This site on the minor capsid protein from Listeria posed a problem of mixed chemistry. Its strands and loops displayed tyrosine rings among aspartates and lysines, so a binder had to cover aromatic surface without stranding the neighbouring charges away from water or a partner.

Target sequence: MSLDFQDMLMNEVDTLKLAYPIRAGALDVEDSIALNSIAGGKTIKSYYDGTEQKALNYEFSIKTKDQKKAIDSLNAISLHLEAAKHLPSGNSSYDFDGIKTTNESFFVGEDEKGFFFFRLIIQATITVY

The starting design was a helical minibinder of 63 residues: DSIEEKLERLIEKYVSMPNGFPLFLEAAEDVLPEFGLDPEEGAKTQRKYGKKFRELRRELNAQ

Computed backbone of the complex, before any changes:
């Protein structure tokens, strides 16, 4: 049974109906939001039965010519996810424990076409059985 | 009290609590050493009751 947390996370953010649809992986050639799993995850606790509580790190990136939309979109994601009480697995692979923001939205740069890039880093805690 | 009775009471205590599953697992790990099970038997027992916990929680949430 494969862990479906990233898919469930993306579906949850998609319910916010942000300025741009969320996608996994690379940002688009135009205005877009992307979700990626990133390094720094760890096992917080292991139990005798093989169950593990894990911290997993995720990055939301936004590319847009509108800095306000970038900030508003990432802050909406952060606020919603930090308040989330439920984010259940679709295949019974994990329990959701909670999400915290580890790096609030921050400016990354601007390209020569005038696209601004911002990122948000969150850490999800889940119990995998 | 038997190990089964104690673990079933722990399920009842935590199954309706927010984040009850890890709390159950922690409490079960405090109880299991009392019964002198070898590590493999302890892990099997906790896995069995962890499954019972999640099944009961699923039934209660379906109401």
């Amino acid at each position: 049974m494969s862990l479906d947390f990233q898919d469930m996370l993306m579906n949850e953010v998609d319910t916010l109906k942000l300025a741009y649809p969320i996608r996994a992986g690379a940002l688009d050639v135009e205005d877009s939001i992307a979700l990626n799993s990133i390094a720094g995850g760890k096992t917080i606790k292991s139990y005798y039965d093989g169950t593990e509580q894990k911290a997993l790190n995720y990055e939301f990136s936004i590319k847009t010519k509108d800095q306000k939309k970038a900030i508003d979109s990432l802050n909406a994601i952060s606020l919603h996810l930090e308040a989330a009480k439920h984010l259940p697995s679709g295949n019974s692979s994990y329990d959701f424990d909670g999400i915290k923001t580890t790096n609030e939205s921050f400016f990354v740069g601007e390209d020569e076409k005038g696209f601004f890039f911002f990122r948000l880093i969150i850490q999800a805690t889940i119990t995998v059985y | 009290d038997s190990i089964e009775e104690k673990l079933e009471r722990l399920i009842e205590k935590y199954v309706s609590m927010p984040n009850g599953f890890p709390l159950f697992l922690e409490a079960a790990e405090d109880v299991l050493p009392e019964f002198g099970l070898d590590p493999e038997e302890g892990a099997k027992t906790q896995r069995k009751y962890g499954k019972k916990f999640r099944e009961l929680r699923r039934e209660l949430n379906a109401q």

All the complexes described here were computer models, and the outcomes drawn from them were predictions rather than measurements. Each trial altered the best design so far, called the parent.

## Trial 1: E29I/R47K

Binder E29, in helix 2, lay against target Y47 and Y48 and hydrogen-bonded to the Y48 backbone. Binder R47, in helix 3, rested on target D49 and bonded to its backbone. E29I/R47K scored below the parent and could not be placed reliably on the target. Isoleucine has no side-chain hydrogen-bonding group, and lysine is shorter than arginine, so either substitution may have cost a backbone contact.

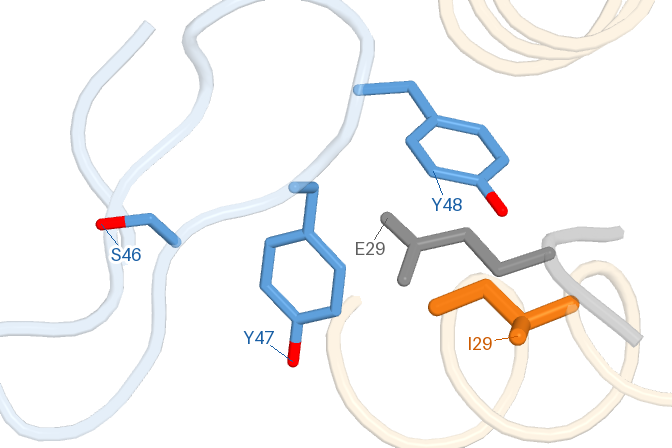
E29I beside target S46, Y47 and Y48, with the old side chain gray, the new one orange and target residues blue. These views use one predicted model apiece and draw its polar contacts as dashes; only those that persist from model to model count as bonds in the text.

## Trial 2: E26M

E26M replaced a helix 2 glutamate that leaned on target K45 and Y47. The variant scored below the parent, and its position was uncertain. Methionine kept a long side chain but gave up the negative charge, which probably suited the neighbouring lysine.

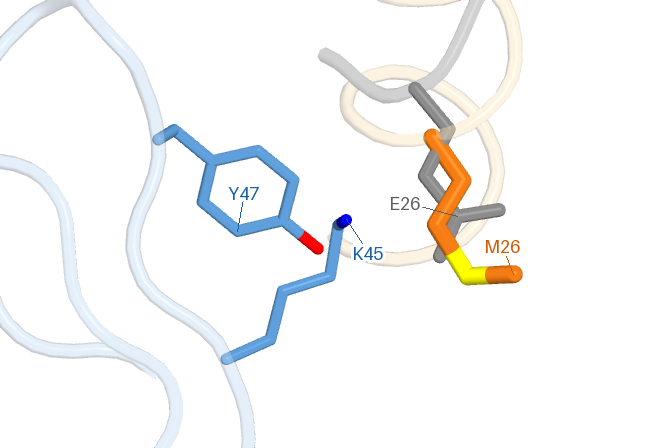
E26M with target K45 and Y47.

## Trial 3: L32V

Binder L32, further along helix 2, only grazed target Y48. Shortening it with L32V gave a design that scored below the parent, with no dependable model of the complex. So faint a contact explained little, although valine's lower preference for helices may have mattered.

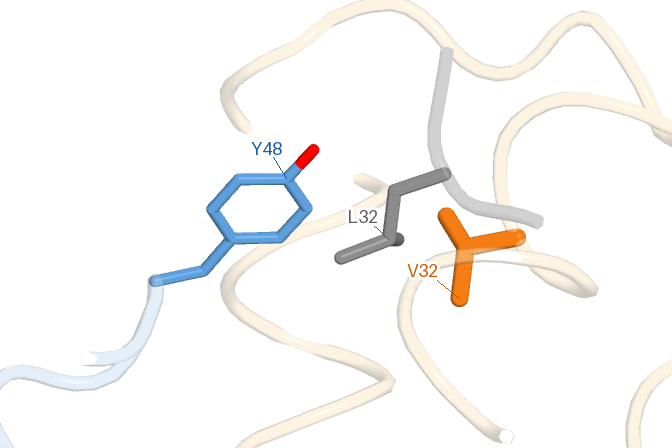
L32V near target Y48.

## Trial 4: P22G/L25V

P22G/L25V trimmed two helix 2 residues: P22, which brushed target Y47 and T127, and L25, which sat against Y47 and T51. The pair scored below the parent and yielded no clear binding arrangement. Glycine could have loosened the helix and valine could have left a gap, but their effects were not separated.

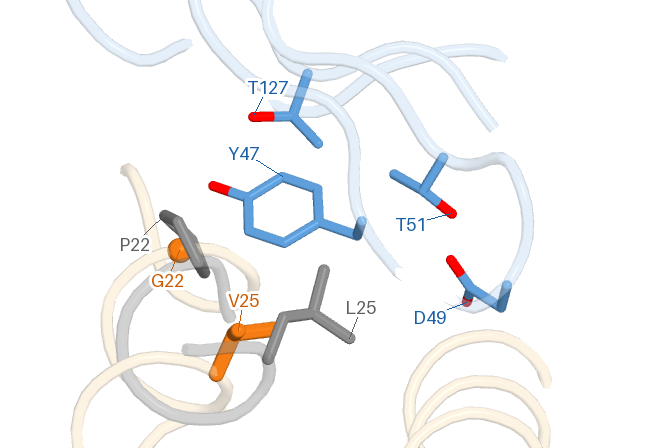
P22G and L25V among target Y47, D49, T51 and T127.

## Trial 5: P18T

Binder P18, in the loop before helix 2, had no consistent contact with the target. P18T scored above the starting design and became the parent. The threonine settled against target K85 and F96, while binder F21 gained contact with D95, and binder P22 with Q53 and D97. Removing the proline ring plausibly let the loop adjust, seating this whole end of the helix closer to the target strands.

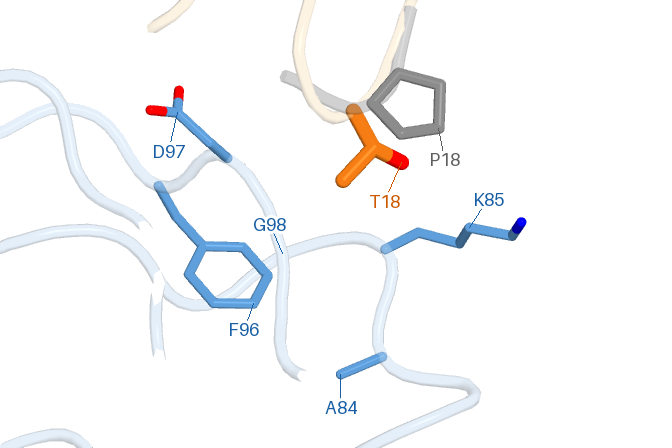
P18T with target A84, K85, F96, D97 and G98, the old binder laid onto the new pose.

## Trial 6: T18P/R47A

T18P/R47A restored proline where threonine had met target K85 and F96, and removed the arginine bonded to the target D49 backbone. It scored far below the parent, leaving no trustworthy pose. The reversal undid a known gain, and alanine could not supply arginine's hydrogen bond, but the share due to R47A remained unknown.

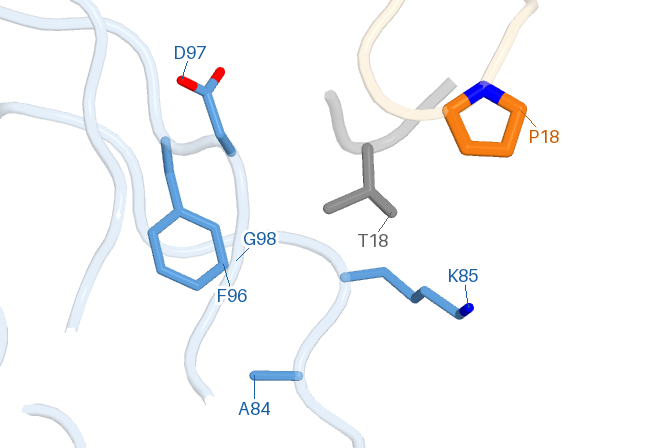
T18P beside target A84, K85, F96, D97 and G98.

## Trial 7: P22A

Near the start of helix 2, binder P22 now rested on target Q53 and D97. With P22A, the design scored far below the parent, and its placement was doubtful. Proline is often comfortable in a helix's first turn, and here its ring probably provided both rigidity and a compact packing surface.

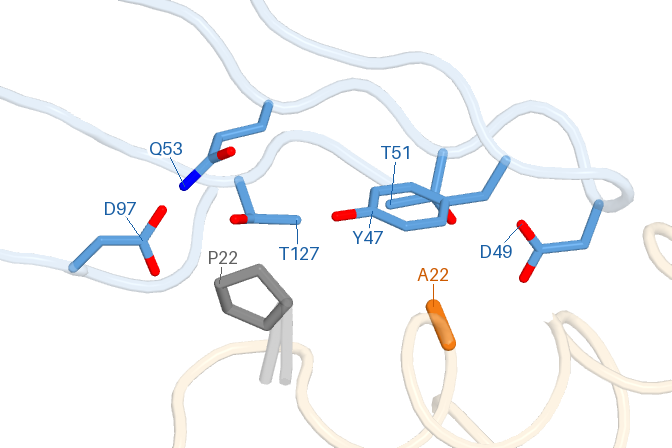
P22A near target Y47, Q53, D97 and T127, the variant laid onto the earlier design's pose.

## Trial 8: N19R

N19R put arginine in place of the loop asparagine that touched target D97. Despite the prospect of a salt bridge, it scored far below the parent. No reliable complex emerged, but the long side chain may simply not have fitted where the loop approached the strand.

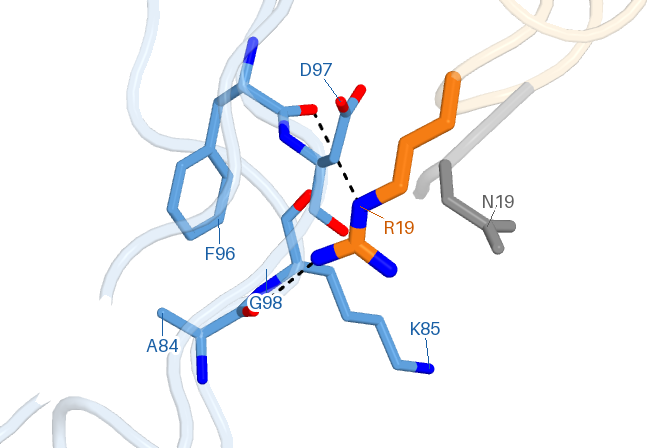
N19R with target A84, K85, F96, D97 and G98.

## Trial 9: P33E/P39R

P33E/P39R replaced prolines in helices 2 and 3, neither in regular contact with the target. This design scored above the parent, and both substitutions were carried forward. Binder E33 lay against target Y48 and hydrogen-bonded to it, R39 found no lasting partner, and binder A43 lost its contact with Y48. The new bond was one plausible cause and relief of proline strain in either helix another, but neither substitution was tested alone.

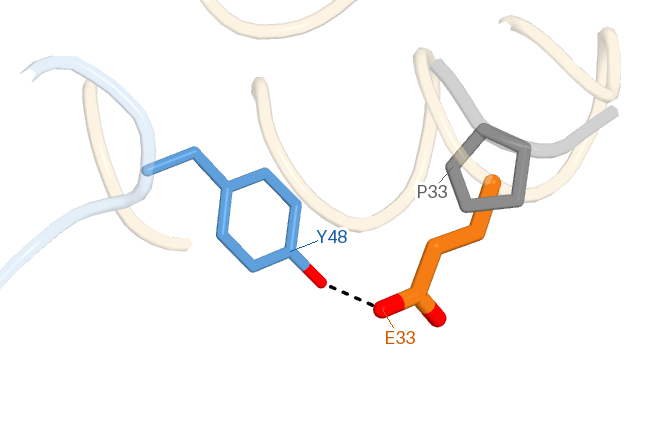
P33E beside target Y48.

## Trial 10: R57K

Binder R57, in helix 3, pressed against target D95, formed a salt bridge with it and hydrogen-bonded to the F96 backbone. The conservative substitution R57K scored above the parent and was kept. Lysine retained the packing and salt bridge but gave up the F96 bond. Elsewhere, the backbone of binder P22 gained a hydrogen bond to target Y47, and binder A43 met target D49. The slimmer cation may have let both helices settle more favorably.

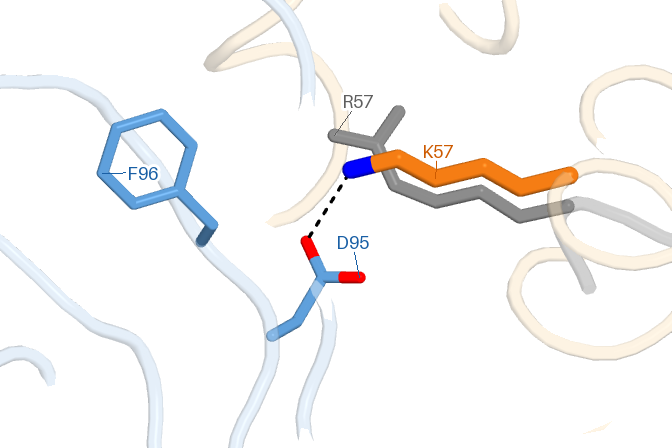
R57K with target D95 and F96.

## Trial 11: L32K

By now binder L32 lay squarely against target Y48, and L32K introduced a charge there. The result scored far below the parent, without a well-defined pose. Together with the valine result, this suggested that the position needed leucine's nonpolar bulk and reach, whether to cover the tyrosine or to support the binder's fold.

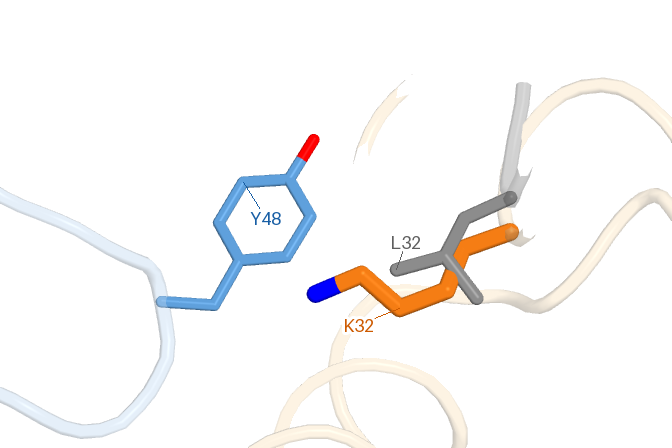
L32K next to target Y48.

## Trial 12: P22A

P22A was tried in the newer parent, where the proline touched target Q53 and D97 and its backbone bonded to Y47. Again it scored far below the parent. Alanine only skimmed target Y47, Q53, D97 and T127, the hydrogen bond disappeared, and binder K57 no longer packed against D95. The ring thus seemed to help seat the binder well beyond its own contacts.

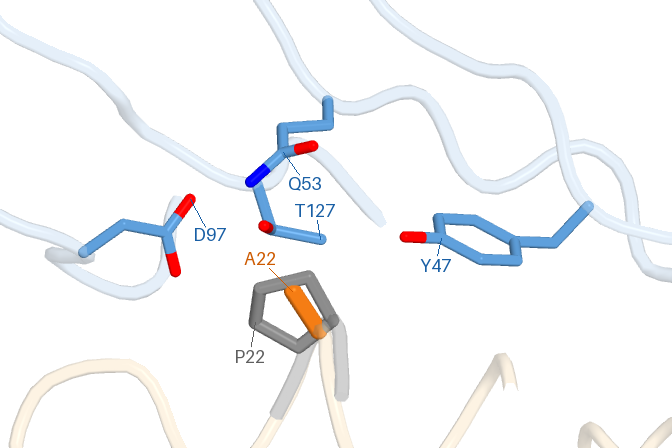
P22A among target Y47, Q53, D97 and T127.

## Trial 13: N19G

N19G removed the loop side chain that rested on target D97. This variant scored far below the parent, and how it sat on the target was unresolved. Glycine probably sacrificed contact and made the loop more mobile. Since arginine had also fared badly, asparagine's modest size and polarity appeared to fit this spot.

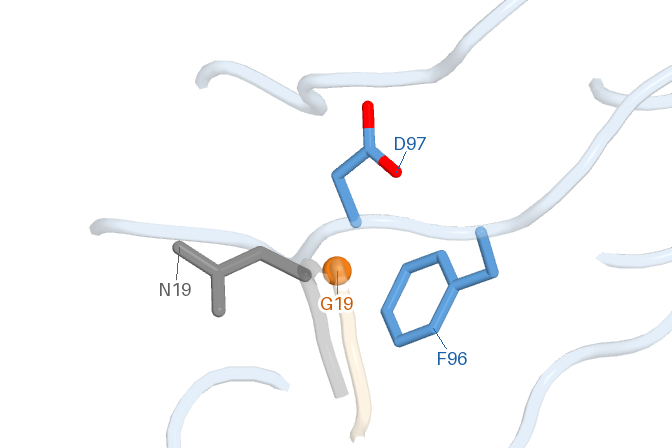
N19G beside target F96 and D97.

## Trial 14: N19G/F21L

N19G/F21L combined removal of the asparagine at target D97 with replacement of binder F21, whose ring lay on target D95, T127 and Y129. It scored below the parent, though less severely than N19G alone. Leucine kept the same partners, while glycine only brushed F96 and D97. Also lost were the bond from binder P22 to target Y47, the contact of A43 with D49, and the salt bridge from K57 to D95. Leucine may have partly offset the glycine, but it was never tried with N19 intact.

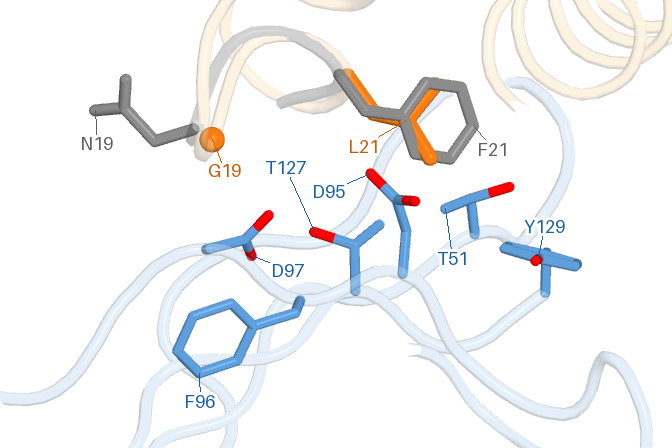
N19G and F21L with target D95, F96, D97, T127 and Y129.

## Trial 15: R54N

In helix 3, binder R54 lay against target Y129. R54N scored far below the parent and gave no convincing complex. Arginine can cover an aromatic ring with its long chain and flat, charged tip, and the short, neutral asparagine probably could not stand in for either.

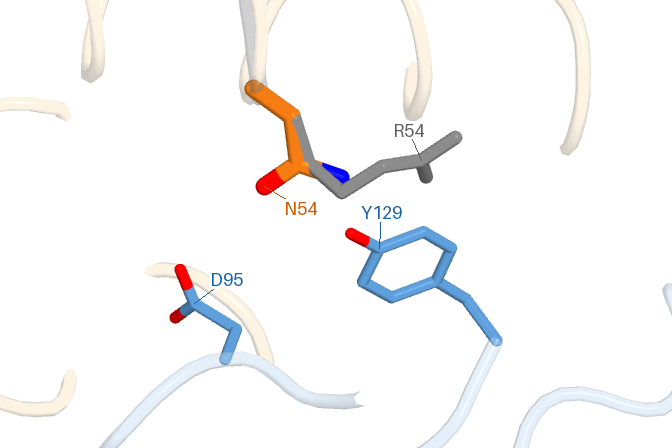
R54N near target D95 and Y129, the variant laid onto the earlier design's pose.

## Trial 16: R47F

R47F exchanged the binder arginine that contacted target D49 and bonded to its backbone for an aromatic residue. The design scored below the parent. Phenylalanine still touched D49 but made no hydrogen bond, suggesting that bulk alone was insufficient beside this acidic loop.

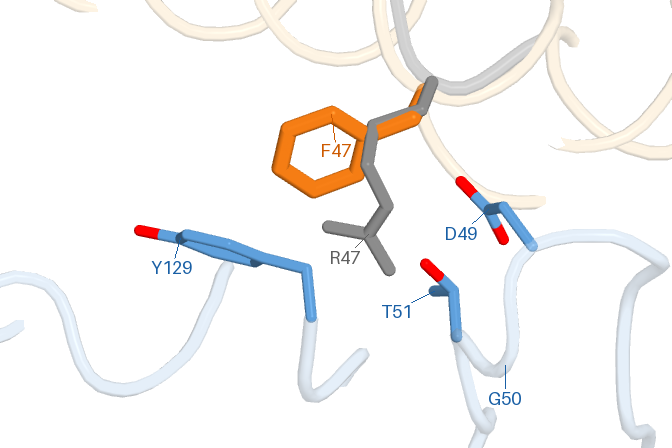
R47F with target D49, G50, T51 and Y129.

## The resulting design

The best design came from trial 10, carried P18T/P33E/P39R/R57K and scored far above the start, with a confidently predicted interface.

Final sequence: DSIEEKLERLIEKYVSMTNGFPLFLEAAEDVLEEFGLDREEGAKTQRKYGKKFRELKRELNAQ

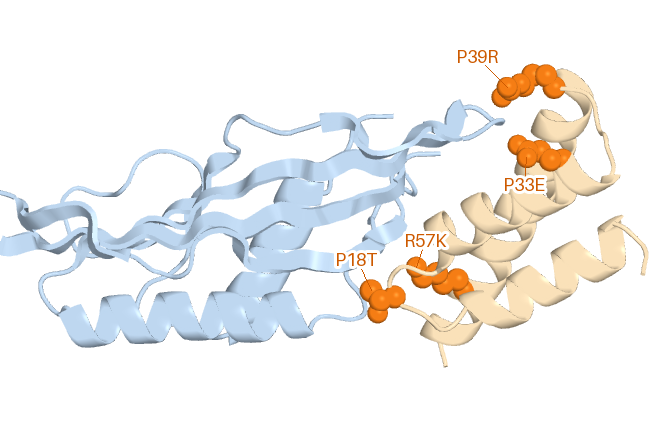
The whole final complex, with the target pale blue, the binder pale orange and side chains that differ from the start as orange spheres.

## What the predictions favored

At the binder's loop and the start of helix 2, the predictions favored compact residues: threonine at 18 against target K85 and F96, asparagine at 19 against D97, and proline at 22 against Q53 and D97. Nonpolar binder residues F21, L25 and L32 covered target Y129, Y47 and Y48, respectively. Glutamates flanked them, with E26 forming a salt bridge to target K45, E29 bonding to the Y48 backbone and E33 to Y48 itself. The preferences at 21, 25, 29 and 33 were less certain, because those positions changed only in paired substitutions.

On helix 3, the models favored long cations: arginine at 47 for the target D49 backbone, arginine at 54 for Y129, and lysine over arginine at 57 for D95. They argued against proline at 18, glycine or arginine at 19, shrinking P22 or R54, shortening or charging L32, and trading E26 or R47 for nonpolar bulk. Proline was best judged by its position, since the predictions favored keeping it at 22 while replacing the pair at 33 and 39.